# Changing a minibinder against an HTH hxlR-type domain-containing protein

The target is an HTH hxlR-type domain-containing protein from Pseudomonadota.

Target sequence: MEFNSKDCRSNCPINFILETFGDKWTLLVIRDLMFKGKRHYGDFLASEEKISTNILADRLQRLEERGVINKTIDPNNRSKFIYSLTQKGKDLLPVMLEITAWSGRYDSLTNTPKWFLQALKEDKAGLASKILSELDEPSSK

Starting binder: HISLFEMAEIAFNVYKKLDENPNLVQEAEYLSFRIKEYMKENGLSLKDIEKVKEELKEKYKEEDVEDFIKDLIDYLLSN

A model of the two together, with the target as the first chain:
Amino acid sequence: MEFNSKDCRSNCPINFILETFGDKWTLLVIRDLMFKGKRHYGDFLASEEKISTNILADRLQRLEERGVINKTIDPNNRSKFIYSLTQKGKDLLPVMLEITAWSGRYDSLTNTPKWFLQALKEDKAGLASKILSELDEPSSK
Amino acid sequence: HISLFEMAEIAFNVYKKLDENPNLVQEAEYLSFRIKEYMKENGLSLKDIEKVKEELKEKYKEEDVEDFIKDLIDYLLSN
Repeated sequence: MEFNSKDCRSNCPINFILETFGDKWTLLVIRDLMFKGKRHYGDFLASEEKISTNILADRLQRLEERGVINKTIDPNNRSKFIYSLTQKGKDLLPVMLEITAWSGRYDSLTNTPKWFLQALKEDKAGLASKILSELDEPSSK
Repeated sequence: HISLFEMAEIAFNVYKKLDENPNLVQEAEYLSFRIKEYMKENGLSLKDIEKVKEELKEKYKEEDVEDFIKDLIDYLLSN
């Protein structure tokens, strides 16, 4: 069944995003998939923010049910799923870049590298294309 | 309190069920994560995993243990 605003508190597009991503954990999973090359459940658990197992499991399930991520059994290890962004998930990249730019502007202690923030100002399209090309490459690791 | 062998045996018993219970794959990875963190906290290495492998072979079929240990070591060396 398609998830849409019929299943939400309202048909407001801001609320639509909040229904899936409006907690402190879900966008960090997207960050890890999109920017940190993480693909396995254990990689997400090892994040600096220390997400709990119950929360991570729930958020991964919700992301999968809503078509933002896929999971497949790792062909090289039967005890692991490989998680990846769907096209719907990859379409969040411009949003995540704007969040990063905004946070880098207002947080003097941001851990975003200065070269990344500079690229966002000077060649956002080029940076986005490079990130998408890396996301489209099959992982063999 | 809990030993590396006890953690590994729990993980092994989940691993044996994966073919018939693919919904347990996430639990299997979590148990491998717990083993990795335990080894890091206690300064353990793959040498300790080899000891666990031999101990498991005393209780369980060698082929099943070898498959599990191969995937566990793959997990421990990943990332």

All structures and binding outcomes described here are computed predictions, not measurements.

## Round 1: Asn23→Lys/Ala28→Pro

In the starting binder, loop residue Asn23 has no consistent partner on the target, while Ala28, at the beginning of helix 2, rests against target Ser79.

With both changes, predicted affinity is much higher, and this design becomes the parent, the base for further changes. Pro28 touches target Phe81 as well as Ser79, whereas Lys23 only grazes target Glu64 and Lys71. The binder also shifts: its Leu18 moves from Ser79 to target Ile73 and Phe81, its Pro22 reaches Ile73, and its Val25 leaves target Ser79 and Lys80. Better hydrophobic packing may explain the gain, but neither change can take the credit alone.

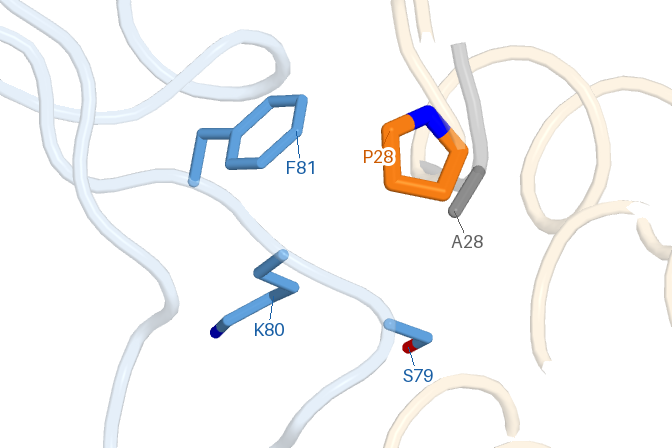
Ala28→Pro near target Ser79, Lys80 and Phe81, with the old binder overlaid on the new pose (old side chain gray, new one orange, target residues blue). Here and below, any dashes link polar atoms that lie close in one sampled model; a bond that most other predictions lack is treated as absent in the text.

## Round 2: Glu27→Tyr

The parent's Glu27, in the loop before helix 2, lies against target Tyr41 and Tyr83 and forms a hydrogen bond with Tyr83.

Tyrosine is expected to reduce affinity sharply, so the parent stays. The variant cannot be placed reliably on the target, which leaves its contacts unknown. A bulky ring may be a poor substitute for a carboxylate that accepts a hydrogen bond.

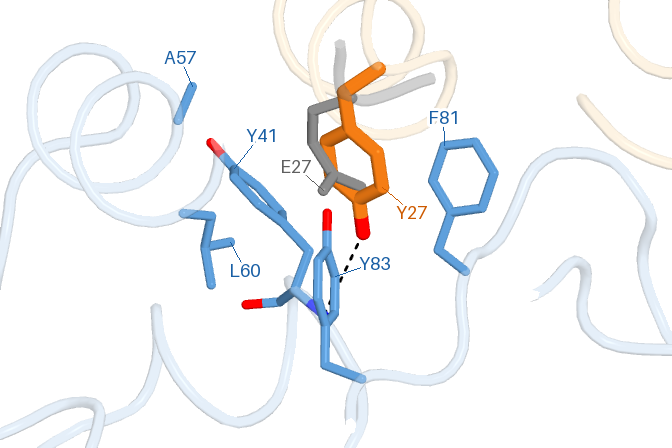
Glu27→Tyr among target Tyr41, Ala57, Leu60, Phe81 and Tyr83.

## Round 3: Glu29→Tyr/Asp71→Thr

Binder Glu29, in helix 2, touches target Tyr41 and Lys80, hydrogen-bonds to the backbone of Gly42, and pairs its own backbone with that of Ser79. Binder Asp71, in helix 4, sits against target Asn77, bonds to it through the binder backbone, and also bonds to the backbone of target Arg78.

The double change ranks far lower and is dropped. No dependable binding geometry emerges. Both acids plausibly serve as polar anchors, although this round cannot separate their contributions.

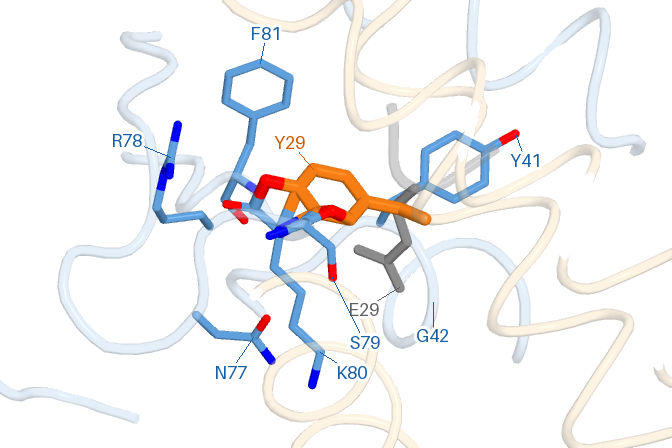
Glu29→Tyr, shown with target Tyr41, Gly42 and the stretch from Asn77 to Phe81.

## Round 4: Leu18→Trp

Leu18, in the binder's first helix, covers two hydrophobic strand residues of the target, Ile73 and Phe81.

The modelled interaction gets much weaker, and leucine is retained. Trp18 keeps both partners and adds target Arg78, which also gains a hydrogen bond from binder Tyr15. However, binder Gln26 loses its bond to the backbone of target Ala57. The large indole may disturb how the binder sits, but these modest differences do not fully explain so large a drop.

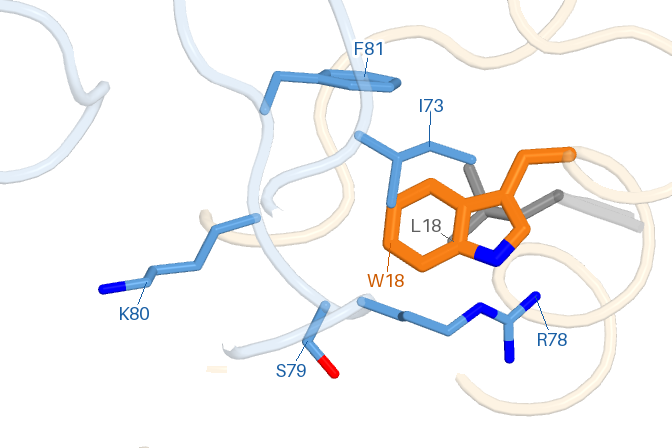
Leu18→Trp beside target Ile73, Arg78, Ser79, Lys80 and Phe81.

## Round 5: Gln26→His

From the binder's loop, Gln26 leans on Ala57 and Gln61 in a target helix. It hydrogen-bonds to Asp58, Gln61 and the backbone of Ala57.

Predicted affinity is essentially unchanged, and the parent keeps glutamine. His26 preserves everything except the Asp58 bond, while binder Tyr15 gains a bond to target Arg78. Another polar side chain can apparently do most of this job.

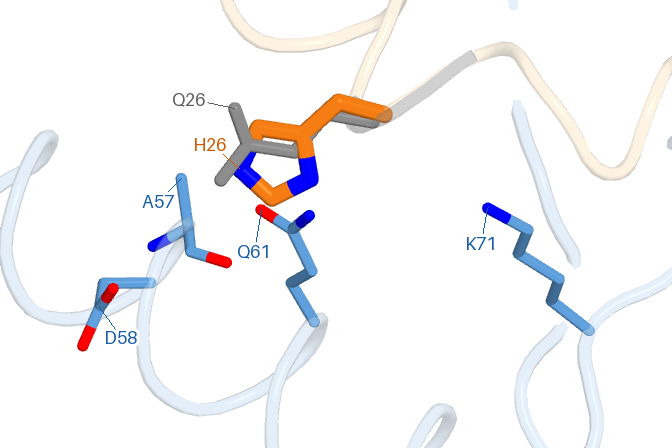
Gln26→His with target Ala57, Asp58, Gln61 and Lys71.

## Round 6: Glu27→Leu

Binder Glu27, which contacts target Tyr41 and bonds to Tyr83, is exchanged for a nonpolar residue of similar size.

This change is predicted to be very harmful and is not kept. The model gives no trustworthy arrangement of the complex. Leucine's side chain cannot form hydrogen bonds, so filling the space is probably not enough here.

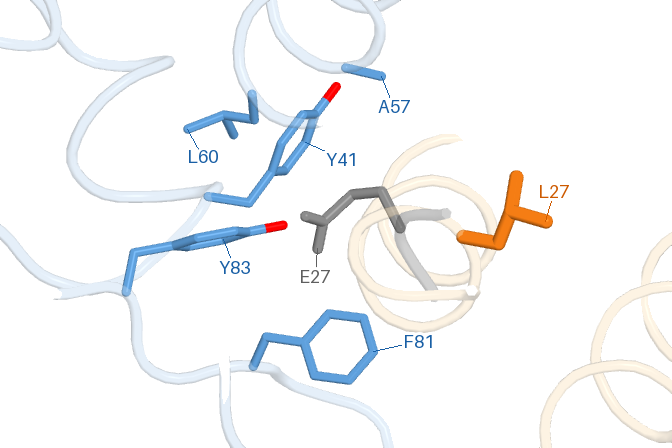
Glu27→Leu overlaid on the parent's pose, near target Tyr41, Ala57, Leu60, Phe81 and Tyr83.

## Round 7: Pro28→Thr

Pro28 opens the binder's second helix, with its ring against target Ser79 and Phe81.

The threonine variant ranks far below the parent, and its position on the target is uncertain. Proline stays. Its ring may both fix the backbone where loop turns into helix and offer a nonpolar surface to Phe81. This supports a role for proline in round 1, though it does not test Lys23.

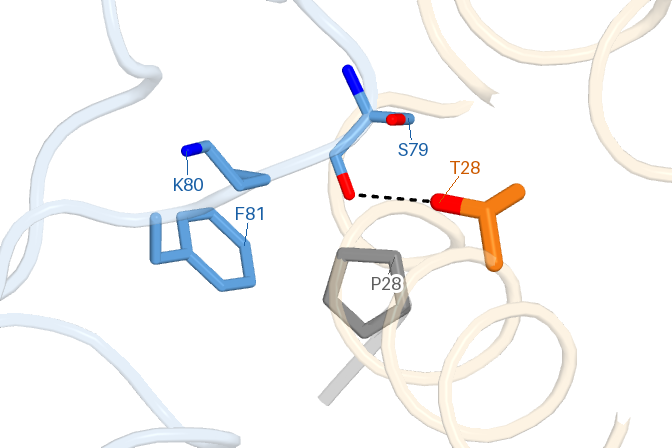
Pro28→Thr next to target Ser79, Lys80 and Phe81.

## Round 8: Glu27→Asn

A shorter, neutral amide replaces binder Glu27 at its site against target Tyr41 and Tyr83.

Predicted affinity is much lower, so glutamate remains. There is no reliable complex to inspect. Polarity alone seems insufficient, and the site may need glutamate's reach, its charge or both.

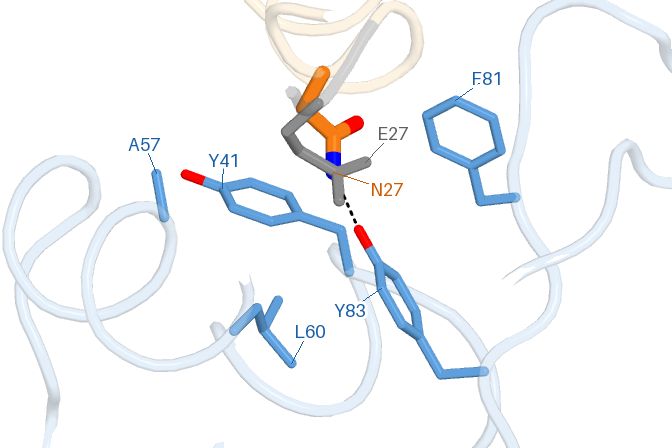
Glu27→Asn with target Tyr41, Ala57, Leu60, Phe81 and Tyr83.

## Round 9: Ser32→Met

Ser32, one turn along binder helix 2 from Pro28, only brushes target Ser79.

Methionine is expected to enhance affinity, and the variant becomes the parent. Met32 now lies properly against Ser79. Its longer, flexible side chain probably fills a gap beside the target loop that serine cannot span.

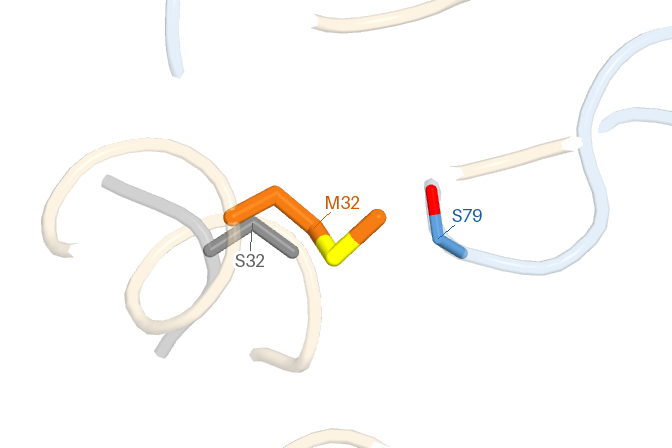
Ser32→Met beside target Ser79.

## Round 10: Tyr30→Met

Also in binder helix 2, Tyr30 contacts target Tyr41 and Thr53.

The modelled interaction gets stronger, and Met30 is carried forward. It keeps both contacts and adds target Ala57. Nearby, binder Glu27 also reaches Ala57, and binder Arg34 gains a hydrogen bond to target Asn54. A slimmer, more adaptable side chain may let this part of the binder settle against the target helix.

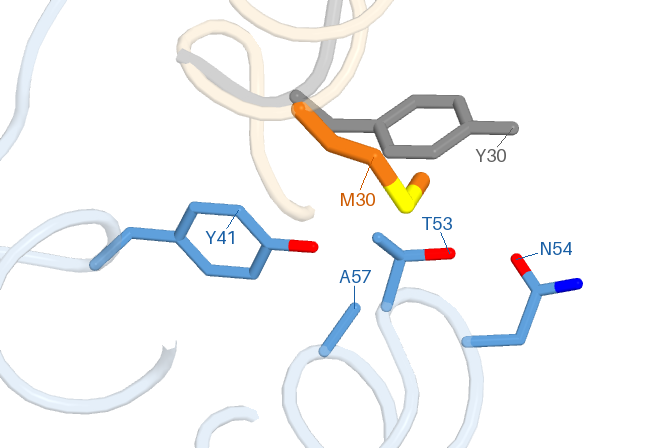
Tyr30→Met among target Tyr41, Thr53, Asn54 and Ala57.

## Round 11: Glu27→Tyr

The change from round 2 is now made in a parent carrying Met30 and Met32. Here binder Glu27 touches target Tyr41 and Ala57 and bonds to Tyr83.

The variant ranks lower and is set aside. Tyr27 keeps the Ala57 contact and bonds to target Gln61, but gives up Tyr41 and Tyr83. Binder Gln26 also loses its hold on Ala57 and Asp58. The new hydrogen bond apparently cannot repay the disruption to the loop.

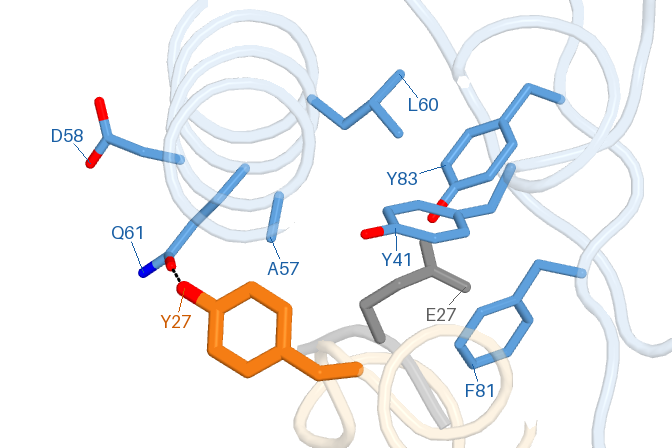
Glu27→Tyr with target Tyr41, Ala57, Asp58, Leu60, Gln61, Phe81 and Tyr83.

## Round 12: Glu29→Ile/Arg34→Tyr

Both positions lie in binder helix 2. Glu29 contacts target Tyr41 and Lys80 and bonds to the backbones of Gly42 and Ser79, while Arg34 bonds to target Asn54.

Together the changes are expected to reduce affinity greatly, and neither is kept. The binder finds no convincing placement. Isoleucine's side chain cannot replace the bond to Gly42, which makes the loss of Glu29 a suspect, as in round 3. Neither round isolates it, however.

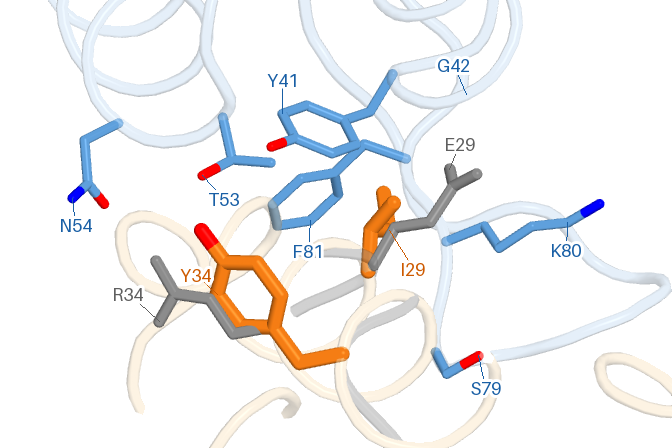
Glu29→Ile/Arg34→Tyr overlaid on the parent's pose, with target Tyr41, Gly42, Thr53, Asn54 and Ser79 to Phe81.

## Round 13: Asp71→Arg

Binder Asp71 holds the target loop at Asn77 and the backbone of Arg78. Arginine lengthens the side chain and reverses its charge.

Predicted affinity falls steeply, so the parent stands. Arg71 makes no lasting contact with the target. Binder Tyr15 also loses its packing against Arg78, binder Asp19 its salt bridge to that residue, and binder Val25 its contact with target Phe81. A long positive side chain probably fits badly beside a target loop that already carries Arg78 and Lys80.

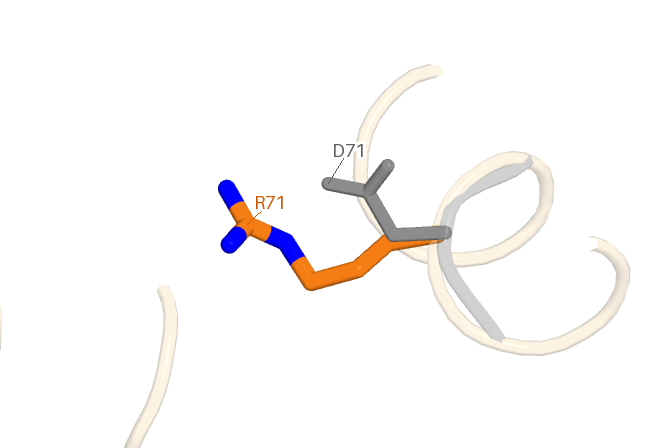
Asp71→Arg with the old binder overlaid on the new pose and no target residue near enough to draw.

## Round 14: Tyr75→His

Tyr75, in binder helix 4, lies against target Lys80.

Histidine is predicted to be harmful, and tyrosine is retained. His75 makes only marginal contact with target Asn77 and Lys80. The smaller, more polar ring likely covers less of the lysine's hydrocarbon chain.

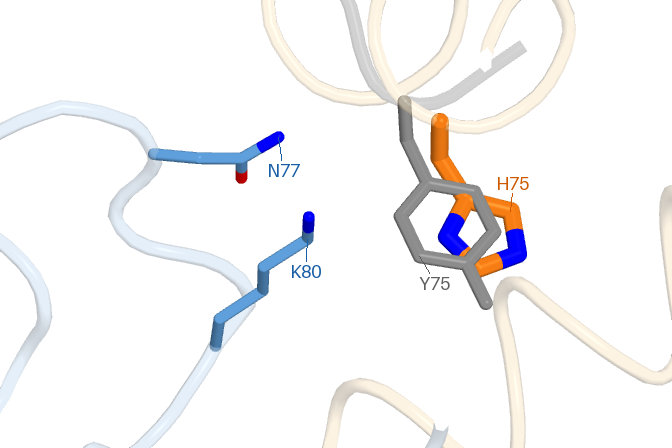
Tyr75→His near target Asn77 and Lys80.

## Round 15: Asp71→Asn

This change removes the charge but preserves the shape of binder Asp71, the partner of target Asn77 and Arg78.

The modelled interaction gets weaker, though less so than with arginine, and aspartate stays. Asn71 keeps both hydrogen bonds but no longer packs against Asn77. The order of aspartate, asparagine and arginine suggests that negative charge helps beside this basic loop.

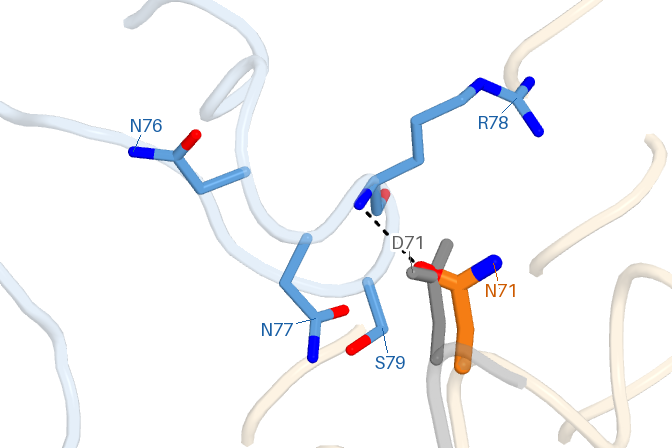
Asp71→Asn alongside target Asn76, Asn77, Arg78 and Ser79.

## Round 16: Arg34→Asn

Binder Arg34 extends from helix 2 to form a hydrogen bond with target Asn54.

Shortening it is predicted to be harmless but brings no gain, so the parent is unchanged. Asn34 loses the bond and only skims target Thr53. The bond therefore seems to contribute little, perhaps because water can replace it. This adds to the suspicion about Glu29 in round 12, although tyrosine at position 34 could carry its own cost.

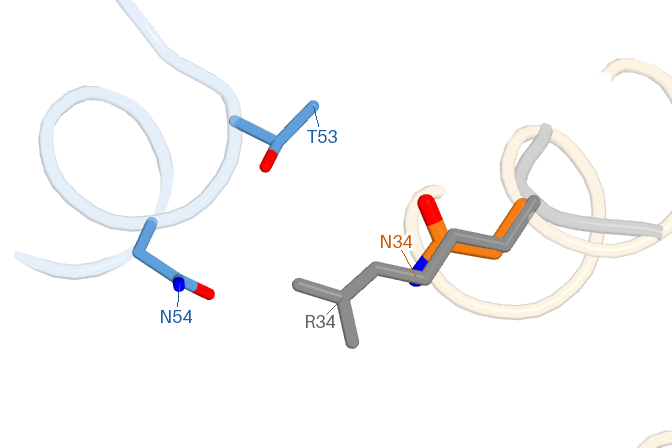
Arg34→Asn near target Thr53 and Asn54.

## Round 17: Leu18→Thr

Binder Leu18, resting on target Ile73 and Phe81, is replaced by a smaller, partly polar residue.

The two designs rank about equally, and leucine stays. Thr18 reaches both partners, and binder Pro22 gains contact with Phe81. That neighbour may make up for the lost bulk, whereas tryptophan's extra bulk seems harder to accommodate.

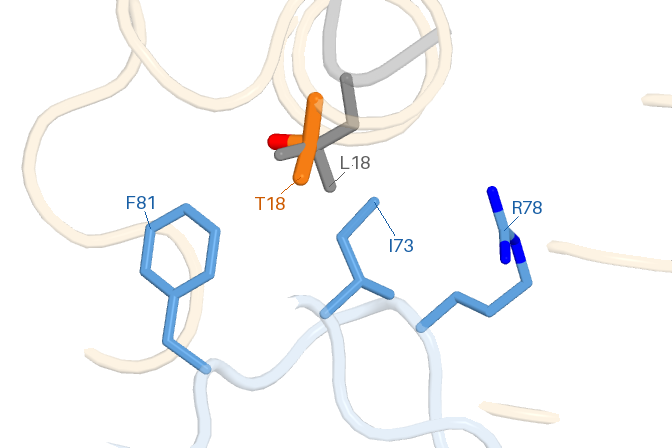
Leu18→Thr with target Ile73, Arg78 and Phe81.

## Round 18: Glu27→His

An imidazole ring takes the place of binder Glu27, which touches target Tyr41 and Ala57 and bonds to Tyr83.

Predicted affinity is lower, and the change is discarded. His27 sits against Ala57 and bonds to its backbone, but leaves Tyr41 and Tyr83. Binder Leu18 gains contact with target Arg78, while binder Gln26 loses Ala57 and Asp58. As with tyrosine, the ring appears to compete with its neighbour without taking over glutamate's role.

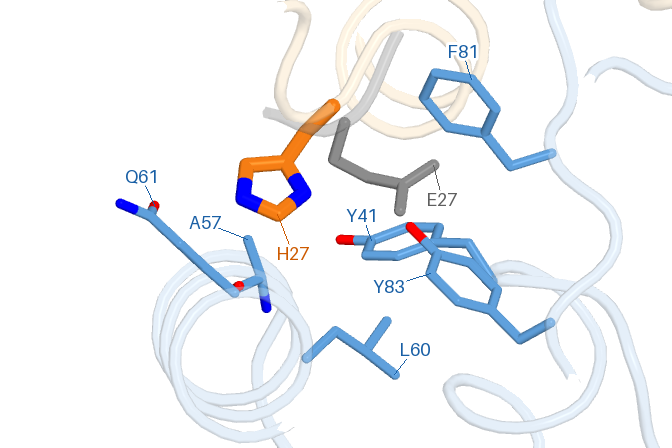
Glu27→His among target Tyr41, Ala57, Leu60, Gln61, Phe81 and Tyr83.

## The final design

The best design comes from round 10 and carries Asn23→Lys/Ala28→Pro/Tyr30→Met/Ser32→Met. It ranks far higher than the starting binder, and its interface is predicted with confidence.

Final sequence: HISLFEMAEIAFNVYKKLDENPKLVQEPEMLMFRIKEYMKENGLSLKDIEKVKEELKEKYKEEDVEDFIKDLIDYLLSN

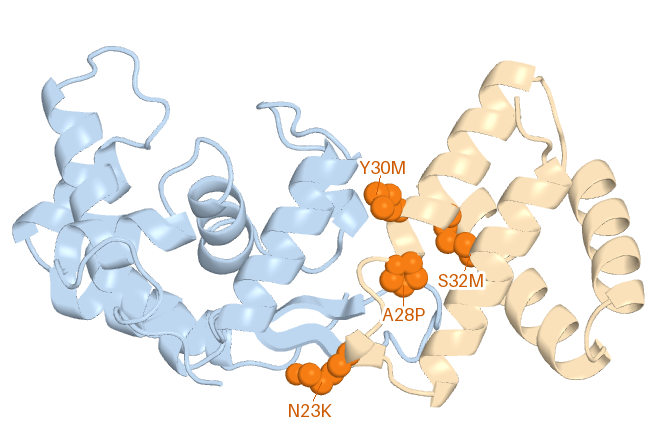
The final complex, with the target pale blue, the binder pale orange and the side chains that differ from the start as orange spheres.

## What this target wants from a binder

The predictions favor an interface centred on binder positions 26 to 32. Glutamate at 27, bonded to target Tyr83, outranks tyrosine, leucine, asparagine and histidine. Proline at 28, against target Ser79 and Phe81, is strongly preferred to threonine. Flexible methionines suit position 30, facing target Tyr41, Thr53 and Ala57, and position 32, facing Ser79. Glu29 is probably worth preserving for its bond to target Gly42, though that evidence comes only from paired changes.

In helix 4, the predictions favor a short acid at 71 beside target Asn77 and Arg78, and tyrosine over histidine at 75 against target Lys80. There is more freedom elsewhere in the binder: leucine or threonine at 18, glutamine or histidine at 26, and arginine or asparagine at 34. The single changes to avoid most, by predicted affinity, are replacing Glu27, putting threonine at 28, crowding position 18 with tryptophan, and placing arginine at 71 beside the target's basic loop.